The target is a nucleotide modification associated domain-containing protein from Gimesia sp.

Target sequence: MAKNGEIVKIIESGYPVMMERFSDITKEQYDLFCRKQYDYGCGNITLGGDLDNDEDRMFALTALVIRMNDKVNRLKNIIVKHRGENAVEDETYMDAFKDLSVYGVIAQLVAEKVWGK

Starting nanobody, numbered sequentially along the chain like the target: QVQLQESGGGLVQAGGSLRLSCAVSGIIFSLNSMYWYRQAPGKQRELVAIITPDGIAFYADSAKGRFTISRDNTKNTVYLQMDNLKPEDTAVYYCNADKRLRDYWGQGTQVTVSS

This is the structural model for those sequences.
Amino acid sequence: MAKNGEIVKIIESGYPVMMERFSDITKEQYDLFCRKQYDYGCGNITLGGDLDNDEDRMFALTALVIRMNDKVNRLKNIIVKHRGENAVEDETYMDAFKDLSVYGVIAQLVAEKVWGK
Amino acid sequence: QVQLQESGGGLVQAGGSLRLSCAVSGIIFSLNSMYWYRQAPGKQRELVAIITPDGIAFYADSAKGRFTISRDNTKNTVYLQMDNLKPEDTAVYYCNADKRLRDYWGQGTQVTVSS
Repeated sequence: MAKNGEIVKIIESGYPVMMERFSDITKEQYDLFCRKQYDYGCGNITLGGDLDNDEDRMFALTALVIRMNDKVNRLKNIIVKHRGENAVEDETYMDAFKDLSVYGVIAQLVAEKVWGK
Repeated sequence: QVQLQESGGGLVQAGGSLRLSCAVSGIIFSLNSMYWYRQAPGKQRELVAIITPDGIAFYADSAKGRFTISRDNTKNTVYLQMDNLKPEDTAVYYCNADKRLRDYWGQGTQVTVSS
């Protein structure tokens, strides 16, 4: 069985352009999150609750799912209905993908009880 | 630019009702979930209700059974019907929307429930 380090090198060698871009995207995602966290803090995710409390944490996760679903609906509108043509210059389908990916990470932080710690 | 404008607050006796409205611009309203929050003096702002674009509602425990969130996509307006109001519902009520990982807020509308 190949070690994880060997698997990573095999994939990077086999798909050098894709894997370089994947790495850059994850760095950009981290930078986007840091800028938003600096600007807005933790409060909009906690919803006025205590995320160590199970009920409050599940409600916060529910709200995150709703935010993510809004992004999915935007993607369906742009990609499925308009064949990738973006009628609104302010928020492209790439913006929706970026936002959705960041929400996915936020949801893990909330579920693991490390949001704001 | 996202703009949210709440109205409908006021003074009401316990047991009474109020209907809040929020006019929204600067987003594609029919694709966005809308939120009502409230903030009592000295407390954190807390979520009251959420409504999805297709009309599915979610409520905080404090609002269940007494408050109803609704929306009119033709008027870009979200509503909060508040029934059986209690003194503990006294707060500034805020309409909220998310765009590009940023929360946008209205200026709020004061609801005061007297006993």

Every structure and binding outcome described here is computed, and none has been measured.

We begin with a variant that carries S33N and D103Q. The binder's S33, in CDR1, hydrogen bonds to the target's D70 through both its side chain and its backbone. The binder's D103, in CDR3, hydrogen bonds to the target's N44 and forms a salt bridge with R67. The predicted effect is strongly negative, and the modelled complex is too uncertain to read contacts from. Asparagine may be too large for the serine's place, and glutamine gives up the charge that pairs with R67, but either substitution could be responsible. The starting sequence remains our working design.

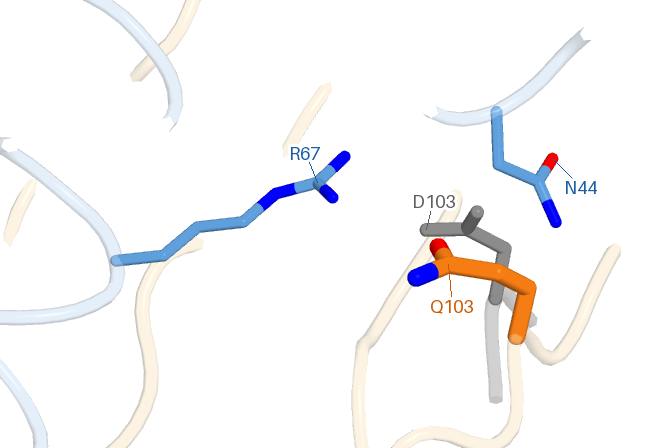
D103Q is shown with the target's N44 and R67, with the old side chain in gray, the new one in orange and target residues in blue. Each close-up shows one of several predicted models, with close polar atoms joined by dashes; the description keeps to bonds found in a majority of the models.

Now take F58Y together with R100G. In CDR2, F58 rests against the target's T62 and I66. In CDR3, R100 forms salt bridges with the target's D95 and D99, lies along E91, and hydrogen bonds to K36 through its backbone. Here the predicted effect is negative, so we keep neither. Tyrosine retains the phenylalanine's contacts, while glycine only grazes the target's K71 and D99. The binder's Y35 and Y37 gain contacts with the target's R67, but CDR3 loses contacts with K36, Y40 and N44. The glycine is the likelier cause, since it removes a charge from an acidic patch and may loosen the loop.

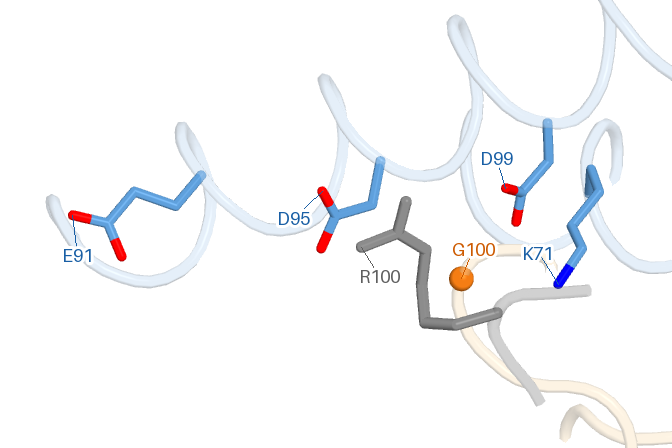
R100G is shown with the target's K71, E91, D95 and D99.

Another variant pairs Y35A with L101F. Y35, in CDR1, lightly brushes the target's A63, I66 and R67, while L101, in CDR3, nestles among the target's L32, K36, D99, V102 and Y103. The pair has a strongly negative predicted effect, with no dependable binding geometry, and is dropped. A rigid phenyl ring may not fit where leucine does, or removing the tyrosine may leave a cavity. We cannot separate the two.

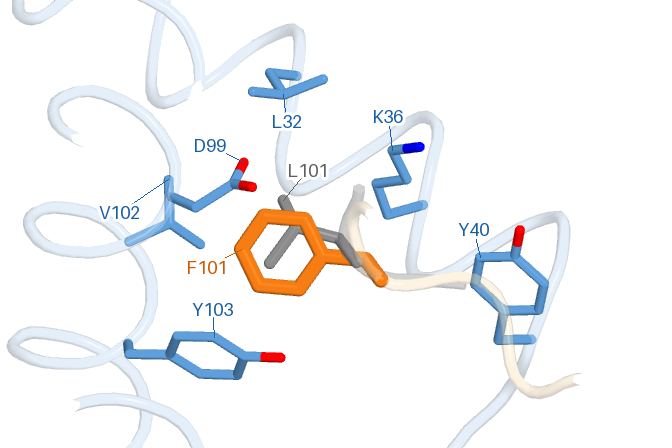
L101F is shown with the target's L32, K36, Y40, D99, V102 and Y103.

S33A, on its own, removes the hydroxyl through which the binder's serine hydrogen bonds to the target's D70. The predicted effect is strongly negative, and the nanobody has no reliable placement on the target. Alanine is smaller than serine, so crowding is an unlikely explanation, and the lost hydrogen bond probably matters. The working design keeps S33.

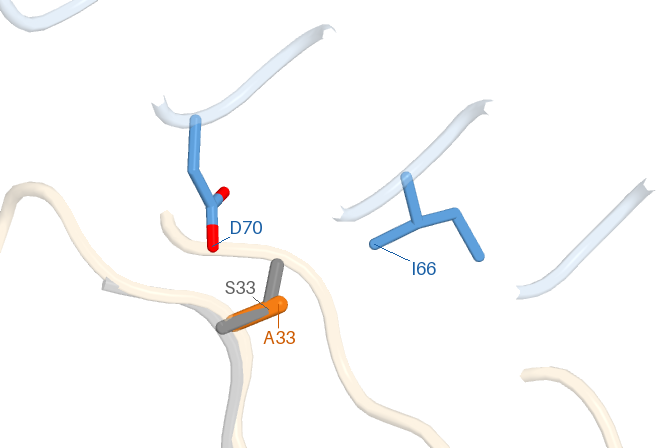
S33A is shown with the target's I66 and D70.

G55A adds a methyl group in CDR2, at a position that makes no consistent contact with the target. This time the predicted effect is positive, and A55 enters the working design. The alanine also stays clear of the target, so contacts do not explain the gain. It may restrict the loop's flexibility, though that is conjecture.

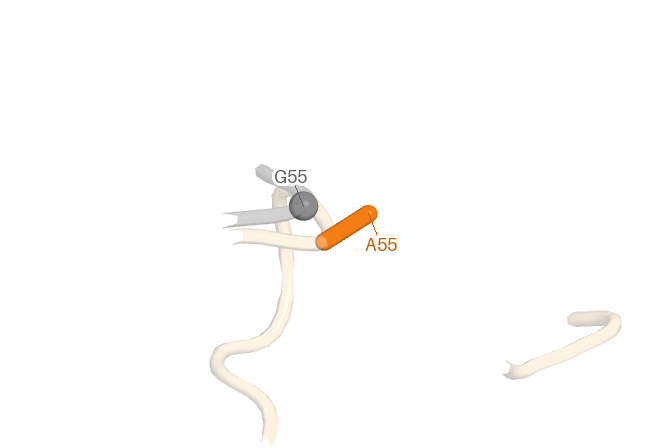
G55A is shown with no target residue near enough to be drawn.

A few residues along in CDR2 comes Y59Q, replacing a tyrosine that just grazes the target's F59. Its predicted effect is negative, and the tyrosine stays. Glutamine makes no lasting contact with the target. So faint a lost contact explains little, and the ring may instead help support the nanobody's own structure.

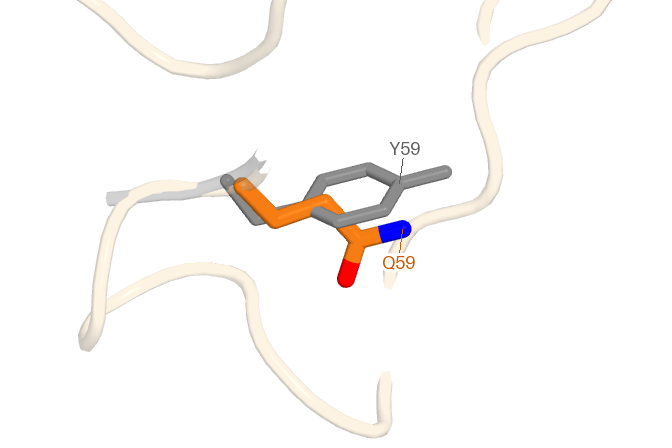
Y59Q is shown with no target residue near enough to be drawn.

Next we combine P53T and F58Y, both in CDR2. P53 sits at the fringe of the target's D70, and F58 lies on the target's T62 and I66. Together they have a positive predicted effect, and both are carried forward. T53 lightly touches the target's D70 and N73, Y58 keeps the same partners as before, and the binder's T52 now settles against the target's I66. Replacing proline may let the loop lie closer to that helix, although neither substitution is isolated here. We do learn that tyrosine at 58 is compatible with an improvement, which adds to the suspicion on R100G earlier.

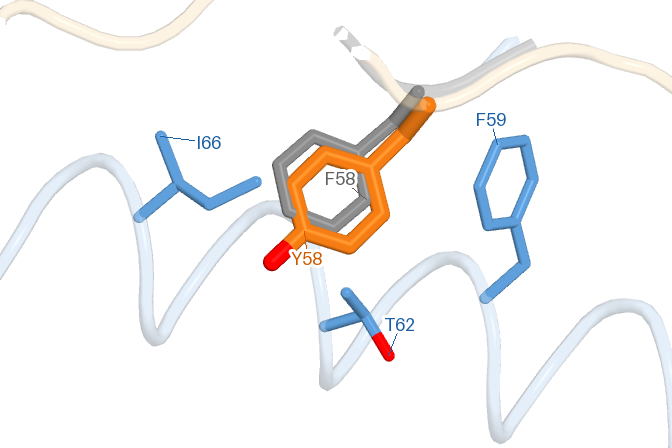
F58Y is shown with the target's F59, T62 and I66.

Back in CDR1, consider I28L with S33P. I28 makes only glancing contact with the target's R74 and D90, and S33 holds the target's D70. The predicted effect is strongly negative, leaving no trustworthy model of the complex, and both are discarded. Proline has neither a hydroxyl nor a backbone NH to offer a carboxylate, which makes it the natural suspect, though the leucine may contribute.

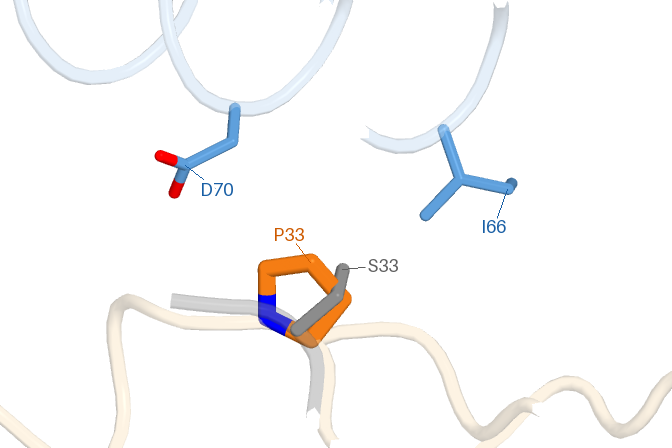
S33P is shown with the target's I66 and D70.

S33K replaces that same serine, hydrogen bonded to the target's D70, with a long, positively charged side chain. For this variant the predicted effect is strongly negative, and the binding arrangement is again uncertain. Lysine could in principle pair with an aspartate, but a backbone close enough to bond to D70 probably leaves it little room, and the target's R67 is nearby with a like charge. Serine stays.

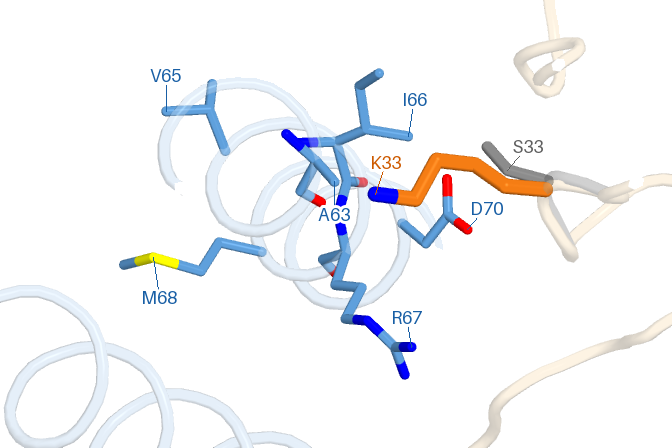
S33K is shown laid onto the earlier design's pose, with the target's A63, V65, I66, R67, M68 and D70.

We turn to L31E and D98E. L31, in CDR1, only skims the target's D70, R74 and N77 in the working design. D98, in CDR3, forms a salt bridge with the target's R67 and a hydrogen bond with Y103. The predicted effect is positive, and the working design takes both glutamates. E31 forms a salt bridge with the target's R74 and a hydrogen bond with N77, so a polar side chain now faces a polar surface. The longer E98 shifts its salt bridge to the target's K71, lies against R67 and Y103, and keeps the hydrogen bond to Y103, although it comes close to the like-charged D99. Both plausibly help, but we cannot divide the credit.

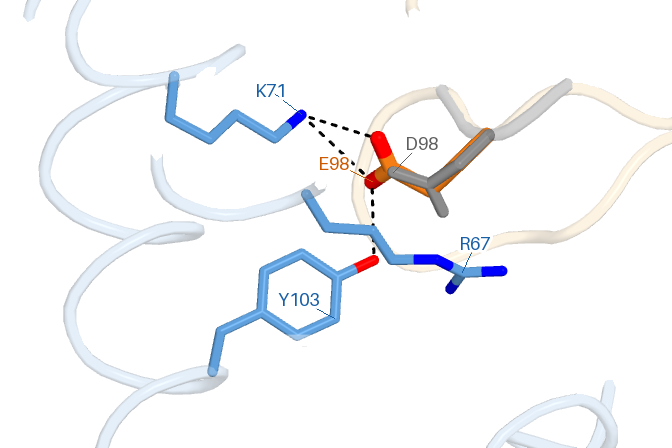
D98E is shown with the target's R67, K71 and Y103.

E98K then reverses the charge of the binder residue that pairs with the target's K71 and hydrogen bonds to Y103. We get a strongly negative predicted effect, and E98 is retained. The lysine loses those interactions and sits against the target's positively charged R67. Elsewhere the binder's A60 gains contact with the target's F59, but contacts with the target's K36 and N44 are lost. Despite the nearby acidic D99, the basic R67 and K71 appear to dictate which charge belongs here.

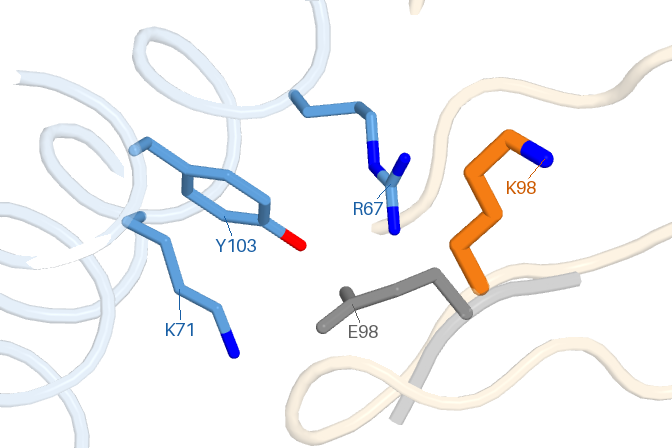
E98K is shown with the target's R67, K71 and Y103.

Now consider Y58I with R100K. The binder's Y58 covers the target's T62 and I66, and its R100 forms salt bridges with the target's D95 and D99. The predicted effect comes out negative, so neither is adopted. Isoleucine keeps the target's I66 but trades T62 for F59. Lysine keeps the salt bridge to D95 and the backbone bond to K36, and reaches the target's E91 and the backbone of D90, but it loses D99. The binder's Y37 and W105 also leave the target's N44. A flat ring may cover the helix better, and arginine's broad head may span the aspartates better, so either substitution could carry the cost.

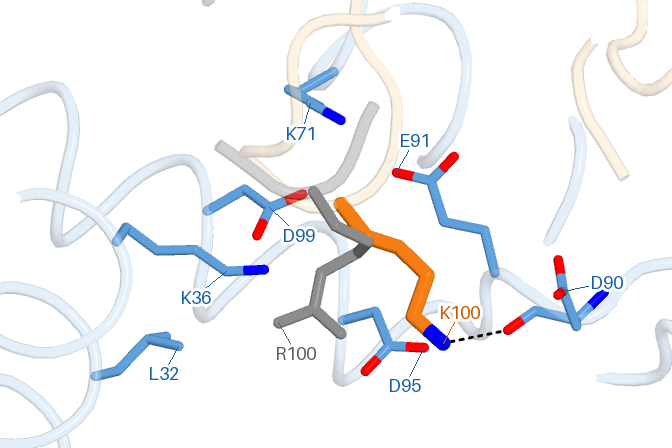
R100K is shown with the target's L32, K36, K71, D90, E91, D95 and D99.

R100H and L101M change adjacent CDR3 residues: the arginine paired with the target's D95 and D99, and the leucine tucked among the target's L32, K36, D99, V102 and Y103. Their predicted effect is negative, and the working design is unchanged. Methionine reaches all the leucine's partners, whereas histidine merely rests on D95, without the salt bridges or the backbone bond to K36. The binder's D103 gains a backbone hydrogen bond to the target's Y40, while its Y37 and W105 lose the target's N44. The weaker hold at position 100 may be the cause, but the flexible methionine could also be seating the loop differently.

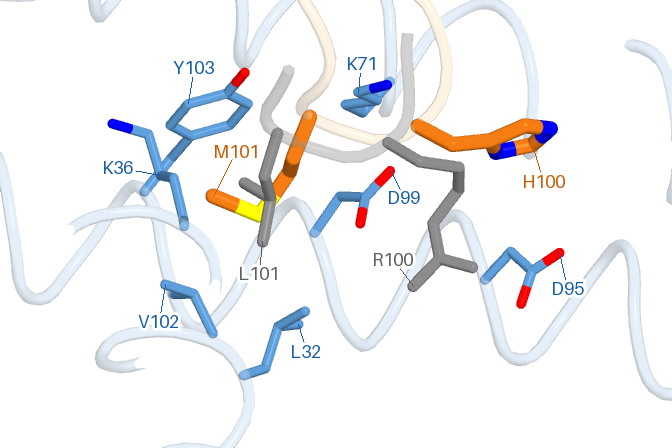
L101M and R100H are shown with the target's L32, K36, K71, D95, D99, V102 and Y103.

In CDR1, E31D and S33A shorten the glutamate that engages the target's R74 and N77 and remove the hydroxyl that bonds to the target's D70. The predicted effect is negative, and we pass over both. Aspartate preserves the glutamate's interactions, while alanine keeps only the backbone bond to D70, and the binder's Y37 slips off the target's N44. The missing hydroxyl is the likelier cause, given how S33A fared alone. This time the complex remains well defined, perhaps because the substitutions adopted since then help hold it.

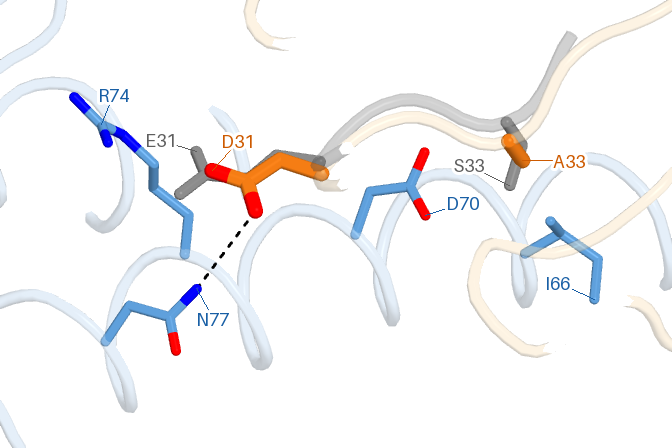
E31D and S33A are shown with the target's I66, D70, R74 and N77.

S33W puts a large aromatic side chain in place of the serine that bonds to the target's D70. The predicted effect is strongly negative, with no credible docked arrangement, and the variant is set aside. Tryptophan probably cannot fit against the target helix. Taken together, the variants at this position suggest a need for both small size and a hydroxyl.

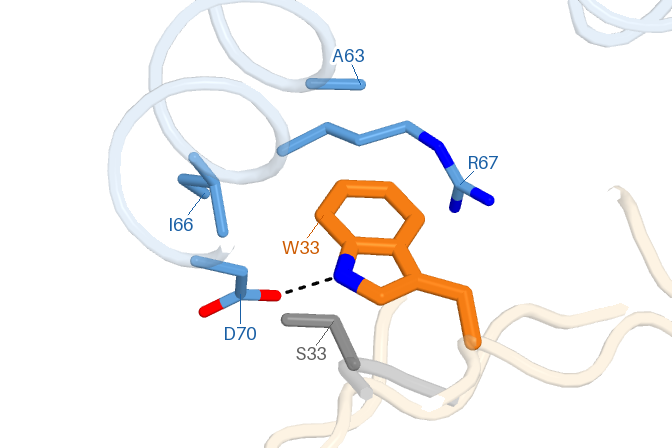
S33W is shown with the target's A63, I66, R67 and D70.

Y35F with R100H alters the CDR1 tyrosine that brushes the target's A63, I66 and R67, and the CDR3 arginine that pairs with the target's D95 and D99. The predicted effect is about neutral, so the working design stands. Phenylalanine sits more firmly on A63 and R67. Histidine forms no salt bridge, but here it touches both aspartates, hydrogen bonds to D99 and keeps the backbone bond to the target's K36. The framework also shifts along the target's loop, gaining hydrogen bonds to T46 and G49 while losing contacts with N44 and L47. Gains may be offsetting losses, and arginine at 100 is evidently not indispensable in every context.

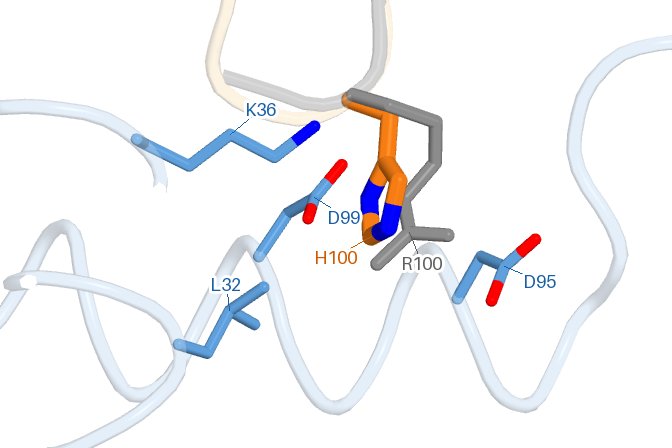
R100H is shown with the target's L32, K36, D95 and D99.

The best design overall therefore carries L31E, P53T, G55A, F58Y and D98E. It is predicted to bind far better than the starting nanobody, and its modelled interface is well defined.

Final sequence: QVQLQESGGGLVQAGGSLRLSCAVSGIIFSENSMYWYRQAPGKQRELVAIITTDAIAYYADSAKGRFTISRDNTKNTVYLQMDNLKPEDTAVYYCNAEKRLRDYWGQGTQVTVSS

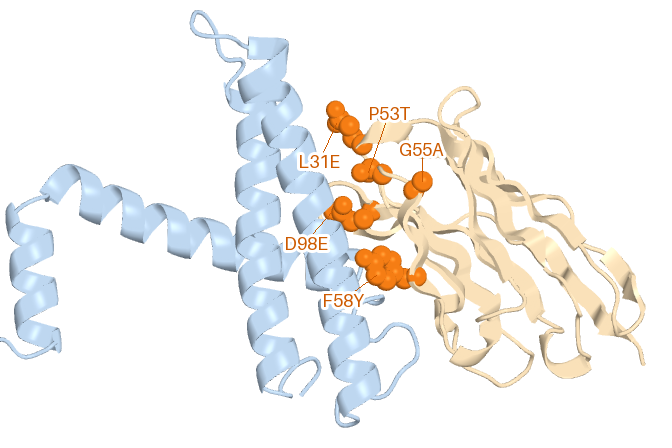
The whole final complex is shown with the target in pale blue, the binder in pale orange and the side chains that differ from the start as orange spheres.

So what does this target want from a binder? Along the target helix that carries D70, the predictions favor serine at binder position 33, an acidic residue at 31 facing R74 and N77, and close packing on T62, A63 and I66 from the binder's I50, T52 and an aromatic residue at 58. In CDR3, they favor an acid at 98 beside the target's R67 and K71, with glutamate in the best design. They also favor keeping arginine at 100 for the target's D95 and D99, leucine at 101 for the pocket around L32, V102 and Y103, and aspartate at 103 for N44 and R67, although these three were changed only alongside other substitutions. The framework contributes as well, with the binder's Y37, L47 and W105 lying along the target loop that holds N44 and L47. At the margins of the interface, alanine at 55 and tyrosine at 59 are preferred for reasons the contacts leave open.

The predictions argue most clearly against replacing S33 and against a positive charge at 98. More tentatively, they discourage glycine at 100, a bulky ring at 101 and the loss of the ring at 35.